The target is an HTH arsR-type domain-containing protein.

Target sequence: MTTATQPSKAASDDACCSTASEGGLSEEAAEQVASLLKALADPVRLRLYSAIAARGEEVCVCDIPDVGVAQPTVSHHLRKLRDAGLVDCERRGTWVYYWAVPEALNAARDFMSGNAPGA

Starting minibinder sequence: QISEKELDEFLEEFMDKNFQILQKIGGLKISKKQFYNNFHVFKDESDADEFFDEVSPDPESREELIEAFLKMQKDMEEFLKEFDLQ

Predicted complex (target, then binder):
């Protein structure tokens, strides 16, 4: 099997190059990263995510800073962040707590680093 | 194409109307903000059942509450698909 025409030159960086040499992201990885990026491509969601992530711990939704939209809209955007795997939540009685999922951000960071060589 | 302001107004109106409907069914012991915050976090029907057991003072209305709530979630999802906001 000839990997990508003598990948030895790119093979010294196979972890990075094999991603690119395999035609870039797999279909599954592309769907995951696109879902993540789409979830963050909204100023309100960016602000909500950053506020949650800055806590470094779980935060009750009632303590999330005001980002200029009504509470139902906050809940809607939090659901979109959760569906993308950027935050997770837990209901405790009638209270809902959110926290940032660092692993999801790492996947997006790894993609952008691999996709912007020498940035 | 819906603006953030239009989305904000729609969601507030939709959720307020639905909270009032649920209050008429079962007189929930939560604030509107708590209802808004819980609306999207249910994992399955069992979780919804636990929630309404905690907040509904009348166990006889719980089945109707759960049924109405799940329909409201479905209606919300269908409406948001029309606006490409999923």
């Amino acid at each position: 099997m000839t990997t990508a025409t003598q990948p030895s030159k790119a093979a010294s960086d196979d972890a990075c190059c094999s991603t690119a040499s395999e035609g870039g992201l797999s279909e599954e990885a592309a769907e995951q990263v696109a879902s993540l990026l789409k979830a963050l491509a909204d100023p309100v969601r960016l602000r909500l995510y950053s506020a949650i992530a800055a806590r470094g711990e779980e935060v009750c939704v009632c303590d999330i800073p005001d980002v200029g939209v009504a509470q139902p809209t906050v809940s809607h955007h939090l659901r979109k962040l959760r569906d993308a795997g950027l935050v997770d939540c837990e209901r405790r009685g009638t209270w809902v707590y959110y926290w940032a999922v660092p692993e999801a951000l790492n996947a997006a960071r790894d993609f952008m680093s691999g996709n912007a060589p020498g940035a | 194409q819906i603006s953030e302001k239009e989305l904000d107004e729609f969601l507030e109106e939709f959720m307020d109307k639905n909270f009032q409907i649920l209050q008429k069914i079962g007189g929930l012991k939560i604030s509107k903000k708590q209802f808004y915050n819980n609306f999207h976090v249910f994992k399955d029907e069992s979780d919804a059942d636990e929630f309404f057991d905690e907040v509904s003072p009348d166990p006889e209305s719980r089945e109707e509450l759960i049924e109405a709530f799940l329909k409201m979630q479905k209606d919300m999802e269908e409406f948001l698909k029309e606006f490409d906001l999923q």

Every structure and outcome here comes from computational prediction, and none has been measured in an experiment.

Q: Binder Lys33 rests against target Gln71, and Val41 against target Cys89, Arg91 and Val96. Glu12 only grazes the target, and Leu85 has no steady contact. What happens to binding with Glu12Tyr/Lys33Gln/Val41Met/Leu85Gly?

A: Predicted binding gets weaker, so the starting design remains the baseline. Gln33 shifts to target Trp95, and Met41 loses target Arg91. Either may matter, but this mutant cannot separate them.

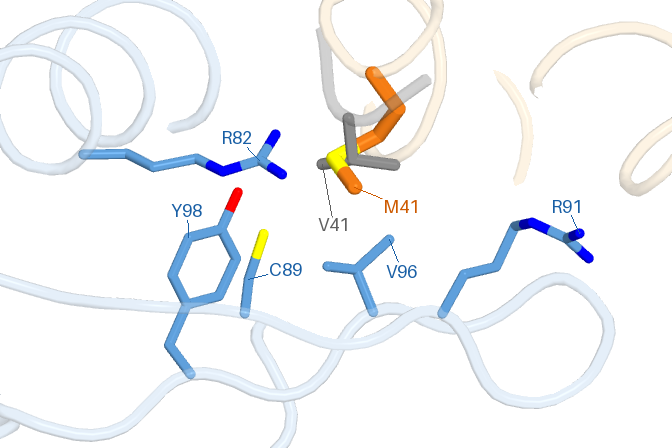
Val41Met near target Cys89, Arg91 and Val96, with the old side chain gray, the new one orange and target residues blue. These views use one predicted model apiece and draw its polar contacts as dashes; a bond that most other predictions lack is treated as absent in the text.

Q: Binder Leu11 touches target Pro72, Thr73 and His76, Tyr36 lies against target Gln71 and Pro72, and Asn38 hydrogen-bonds to the backbone of target Thr94. What does Leu11Tyr/Tyr36Phe/Asn38Ile do to the interaction?

A: It loosens the modelled interaction. Phe36 keeps the old contacts, but Tyr11 loses Thr73, and Ile38 trades its hydrogen bond for packing against target Arg91, Thr94 and Val96. Those losses are plausible causes.

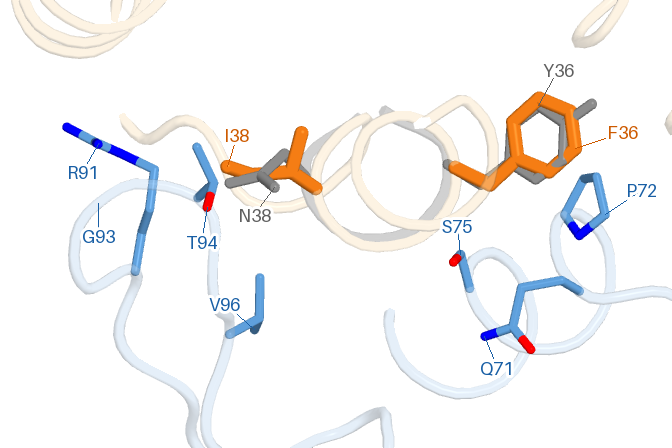
Tyr36Phe/Asn38Ile near target Gln71, Pro72, Arg91 and Thr94.

Q: Binder Asp8, in the first helix, touches target Val69 and hydrogen-bonds to target Thr73 and the Ala70 backbone. Gln34 hydrogen-bonds to target Thr94. Is Asp8Pro/Glu12Leu/Gln34Met/Leu85Met at least as good as the baseline?

A: No, it is predicted to fall far short. Pro8 merely touches Thr73, Leu12 meets target Pro72, and Met34 lies against target Thr94 and Trp95. The added packing probably cannot replace the lost hydrogen bonds, and proline may also distort the helix.

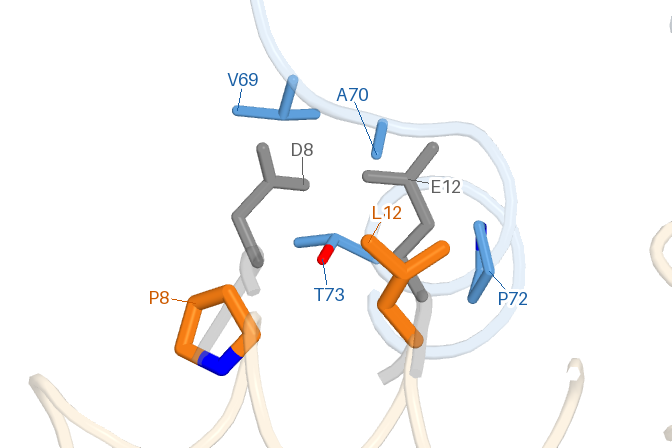
Asp8Pro/Glu12Leu near target Val69, Ala70, Pro72 and Thr73.

Q: Binder Asp8 bonds to target Ala70 and Thr73, while Glu54, in the third helix, forms a salt bridge with target Arg91. How is binding affected by Asp8Phe/Glu54Asp/Leu85Arg?

A: Very negatively, in the prediction. Phe8 touches target Thr73 and His77 without hydrogen bonding, the shorter Asp54 hardly reaches Arg91, and Arg85 finds no partner. Losing polar contacts at both sites may explain the drop.

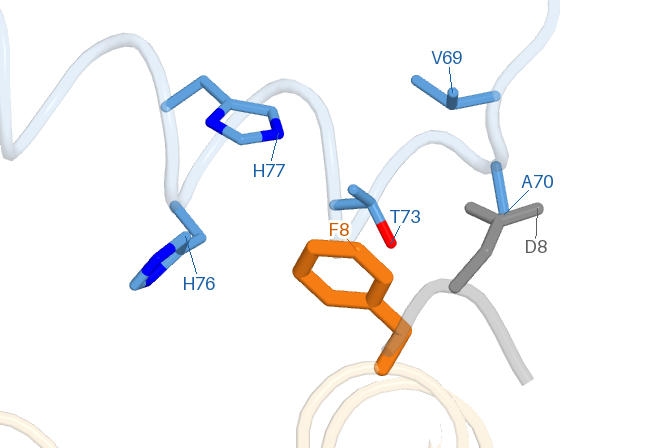
Asp8Phe near target Val69, Ala70, Thr73 and His77.

Q: Binder Glu4 touches target Val69 near the like-charged target Asp42, Asp47 pairs with target Arg91, and Leu80 leans on target His76. What happens if we introduce Glu4Asp/Asp47Ser/Leu80Trp?

A: Computed binding decreases sharply. Asp4 and Ser47 lose steady contact. Trp80 still meets His76, but binder Leu11 no longer does, possibly crowded out by the large ring. Any of these could contribute.

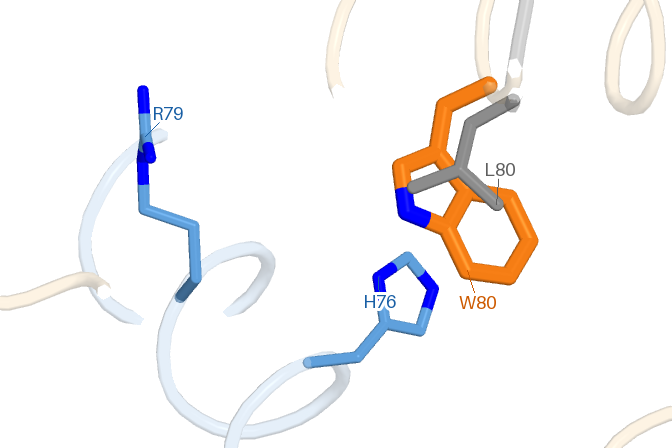
Leu80Trp near target His76 and Arg79.

Q: Binder Asp8 holds target Ala70 and Thr73, Lys43 skims target Arg82, and Glu50 forms a salt bridge with target Arg91. What verdict does Asp8Glu/Lys43Met/Glu50Lys earn?

A: Unfavourable; predicted binding goes down. Glu8 keeps the charge but loses the hydrogen bonds, suggesting that aspartate's length matters. However, Lys50 also gives up Arg91, which Met43 only brushes, so the cause is not isolated.

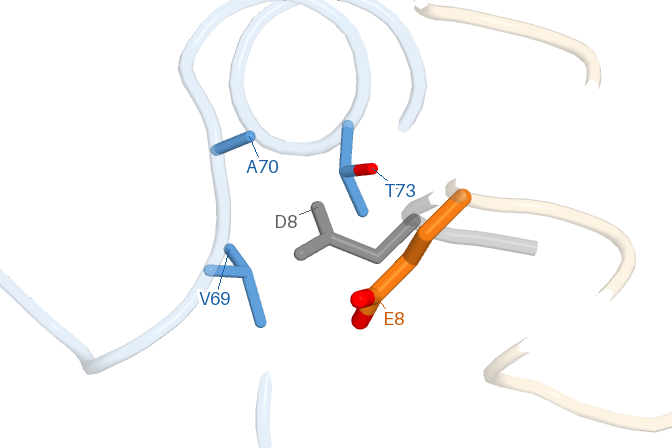
Asp8Glu near target Val69, Ala70 and Thr73.

Q: Binder Leu11 sits against target Pro72, Thr73 and His76. What happens to binding with Leu11Asn alone?

A: It is predicted to weaken. Asn11 gains a hydrogen bond to Thr73 but loses His76. This face of the target helix seems to prefer nonpolar coverage to an extra polar bond.

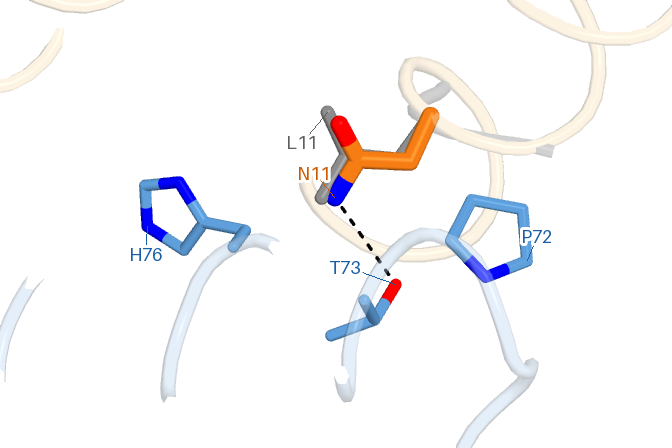
Leu11Asn near target Pro72, Thr73 and His76.

Q: Binder Gln34, in the second helix, hydrogen-bonds to Thr94 in a target loop. What does Gln34Trp do to the interaction?

A: It greatly loosens the predicted interaction. The mutant cannot be placed reliably, so its contacts offer no explanation. A bulky ring may fit poorly where the slender amide sits.

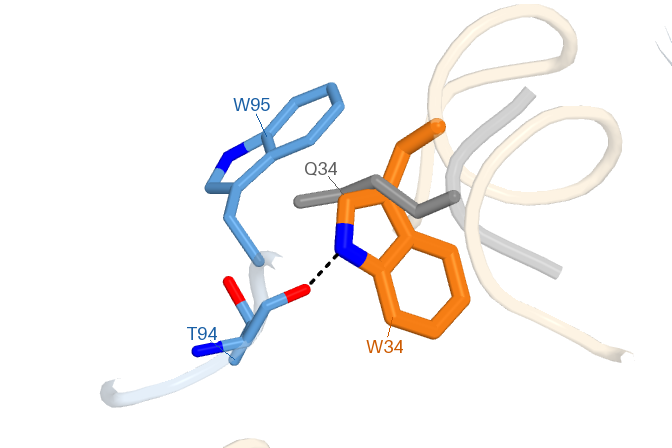
Gln34Trp near target Thr94 and Trp95.

Q: Binder Leu80, in the fourth helix, contacts target His76. Does Leu80Asp at least match the baseline?

A: Yes, it surpasses it in the prediction and becomes the new baseline. Asp80 makes only glancing contact with target His76, Arg79 and Lys80. Attraction to this positively charged patch is therefore a likelier reason than close packing.

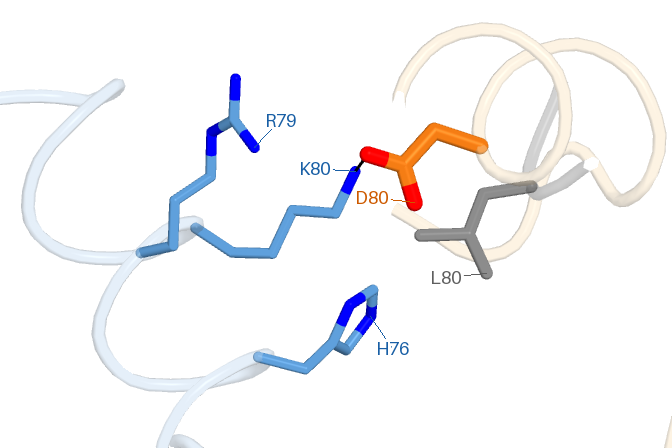
Leu80Asp near target His76, Arg79 and Lys80.

Q: Binder Asn37 touches target Val61 and hydrogen-bonds to target Gln71. Asp47 now only grazes target Arg91, and Asp80 borders the positive patch. How is binding affected by Asn37Ile/Asp47Trp/Asp80Thr?

A: Negatively, as modelled. Ile37 reaches target Val61, Gln71, Trp95 and Val96, and Trp47 lies against Arg91, while Thr80 just skims target His76. Removing the helpful charge at binder position 80 may outweigh the new packing.

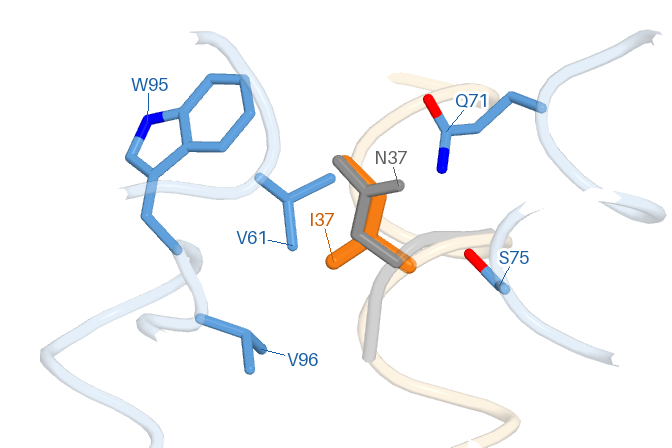
Asn37Ile near target Val61, Gln71, Trp95 and Val96.

Q: Binder Leu11 covers target Pro72, Thr73 and His76, Val41 meets target Cys89 and Val96, and Phe51 meets target Arg91. Glu77 has no steady partner. What happens if we introduce Leu11Met/Val41Leu/Phe51Arg/Glu77Trp?

A: Predicted binding decreases steeply. Met11 preserves leucine's contacts and Trp77 stays unengaged, but Leu41 leaves Cys89 and Val96 for Arg91. Arg51 bonds to the Arg91 backbone while bringing like charges together. Repulsion and poorer packing on the target's strands are plausible causes.

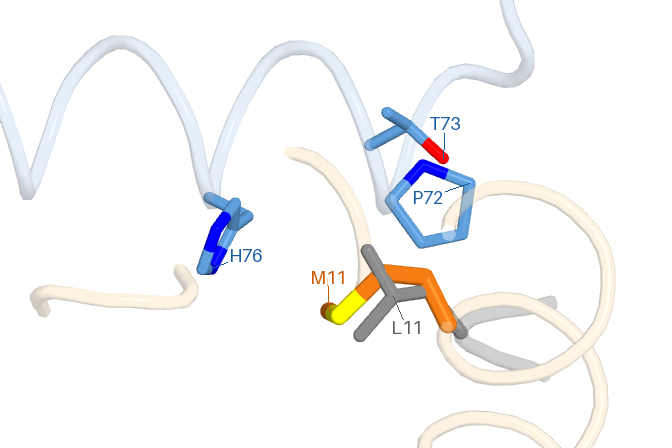
Leu11Met near target Pro72, Thr73 and His76.

Q: Binder Asn37 bonds to target Gln71. In the following loop, His40 touches target Ser75 and Arg79, with a backbone bond to target Arg82, and Phe42 touches target Arg91. What is the verdict on Asn37Ile/His40Phe/Phe42Leu?

A: Favourable; predicted binding goes up, and this mutant becomes the baseline. Ile37 contacts target Val61, Gln71 and Val96, Phe40 spreads across target Pro72, Ser75, His76 and Arg79, and Leu42 eases away from Arg91. Broader nonpolar coverage probably helps, though no single change can claim the gain.

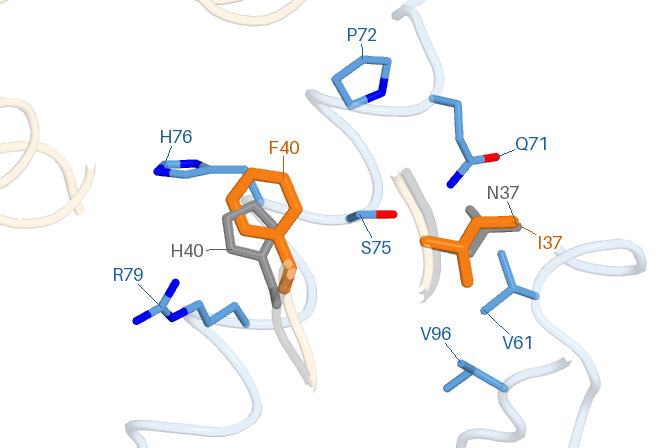
Asn37Ile/His40Phe near target Val61, Pro72, His76, Arg79 and Val96.

Q: Gln86, at the binder's end, has no steady target contact. What happens to binding with Gln86Asn?

A: Predicted binding is roughly unchanged, and the baseline keeps Gln86. Asn86 only brushes target Lys38, consistent with a peripheral position.

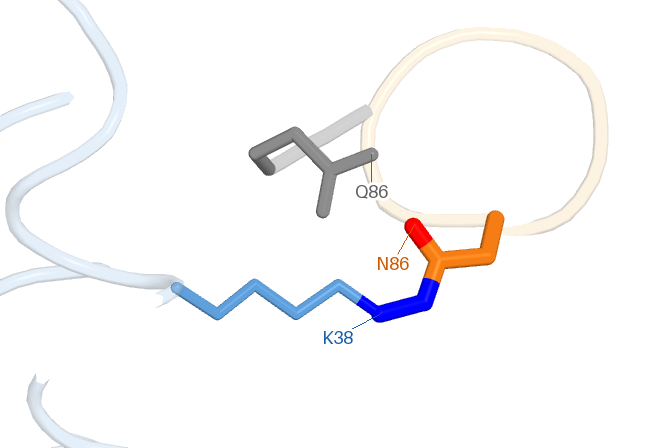
Gln86Asn near target Lys38, with the old binder laid onto the new pose.

Q: Binder Tyr36 lies against target Gln71 and Pro72. What does Tyr36Met do to the interaction?

A: Nothing notable; the modelled interaction holds, and the baseline stays. Met36 touches the same residues, so the aromatic ring appears dispensable.

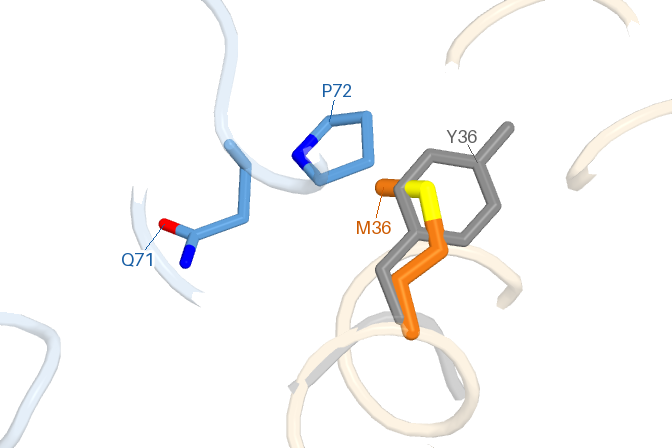
Tyr36Met near target Gln71 and Pro72.

Q: Binder Met15 touches target Pro72, Val41 nestles among target Cys89, Arg91 and Val96, and Phe51 also meets Arg91. Does Met15Glu/Val41Asp/Phe51Asp clear the bar set by the baseline?

A: No, its predicted binding falls far short. No reliable arrangement emerges, so new contacts are unknown. Replacing nonpolar side chains with acids probably carries a burial penalty and may disturb the binder's fold.

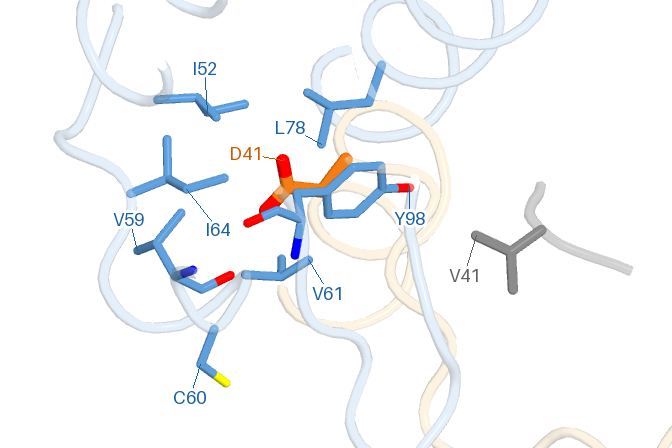
Val41Asp laid onto the earlier design's pose, with target residues including Val61, Leu78 and Tyr98.

Q: Binder Leu11 and Phe40 both cover target Pro72 and His76, Glu12 touches target Ala70 and Pro72, and Phe39 grazes target Arg79. How is binding affected by Leu11Ile/Glu12Leu/Phe39Ser/Phe40Thr?

A: Negatively, by prediction. Ile11 keeps the old contacts, but Leu12 loses Ala70, Ser39 disengages, and Thr40 retains only target Ser75. Losing the broad ring at position 40 is a likely contributor.

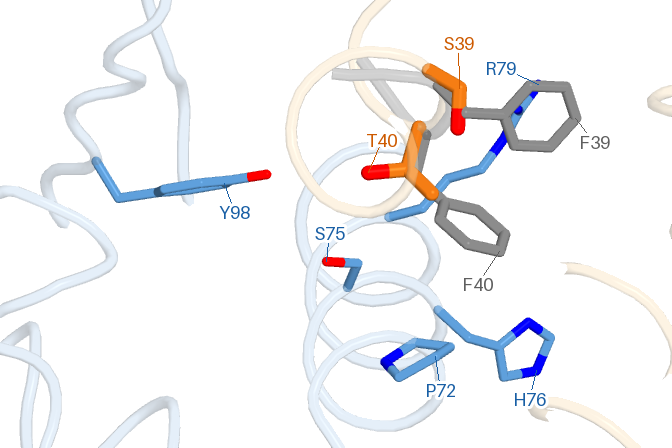
Phe39Ser/Phe40Thr near target Pro72, Ser75, His76 and Arg79.

Q: Binder Tyr36 touches target Gln71 and Pro72, Lys43 sits near the like-charged target Arg82, and Glu54 pairs with target Arg91. Asp84 has no steady contact. What happens if we introduce Tyr36Glu/Lys43Asp/Glu54Gln/Asp84Val?

A: Predicted binding increases, making this the baseline. Asp43 forms salt bridges with target Arg79 and Arg82, Val84 reaches target His76, Gln54 hydrogen-bonds to Arg91, and Glu36 keeps Pro72. Turning repulsion into attraction is an appealing explanation, although the changes are not tested separately.

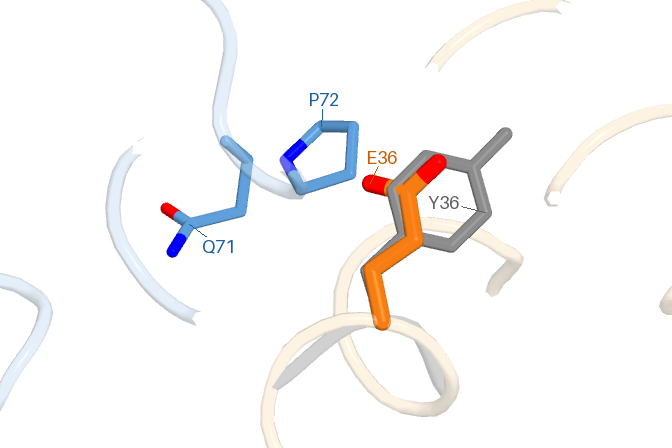
Tyr36Glu near target Gln71 and Pro72.

Q: Binder Glu12 now rests against target Ala70. What verdict would you give Glu12Lys?

A: Neutral; computed binding is flat, and Glu12 stays. Lys12 also touches Ala70, suggesting that charge matters little here.

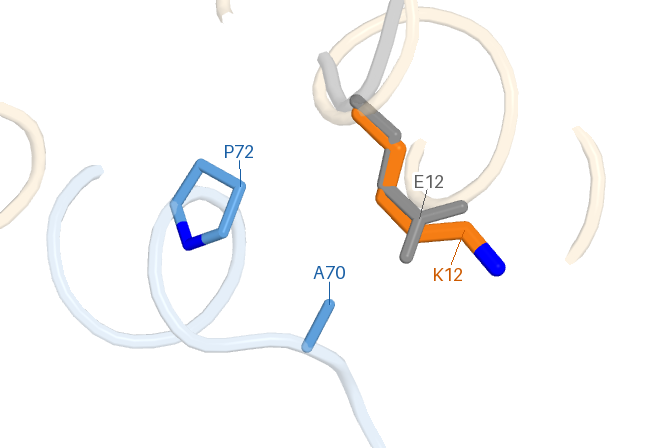
Glu12Lys near target Ala70 and Pro72.

The best design overall carries Tyr36Glu/Asn37Ile/His40Phe/Phe42Leu/Lys43Asp/Glu54Gln/Leu80Asp/Asp84Val. It has a confidently modelled interface and is predicted to bind far better than the start.

Final sequence: QISEKELDEFLEEFMDKNFQILQKIGGLKISKKQFEINFFVLDDESDADEFFDQVSPDPESREELIEAFLKMQKDMEEFDKEFVLQ

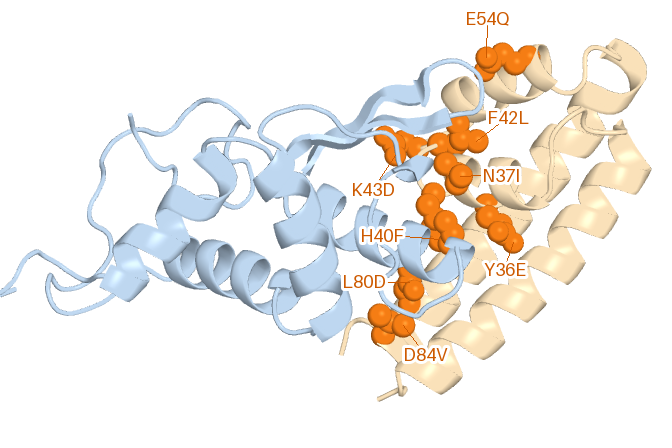
The whole final complex, with the target pale blue, the binder pale orange and side chains that differ from the start as orange spheres.

The predictions favor a binder that covers target Pro72, Thr73 and His76 with nonpolar side chains, chiefly Leu11 and Phe40, supported by Met15 and Val84. Compact, branched Ile37 and Val41 suit the surface formed by target Val61, Cys89 and Val96. Around this packing, they favor hydrogen bonds from binder Asp8 to target Ala70 and Thr73, and from binder Gln34 and Asn38 to target Thr94. Acids at binder positions 43 and 80 complement target Arg79, Lys80 and Arg82, while target Arg91 is met by binder Phe51 and a polar side chain long enough to reach from position 54.

Single changes support Leu11, Gln34 and Asp80 directly, and show some tolerance at binder positions 12, 36 and 86. The other preferences are inferred from contacts and grouped changes. On the binder, the predictions argue against replacing Asp8, putting a small polar residue at 11 or 40, placing tryptophan at 34, or introducing charge at the nonpolar positions 15, 41 and 51.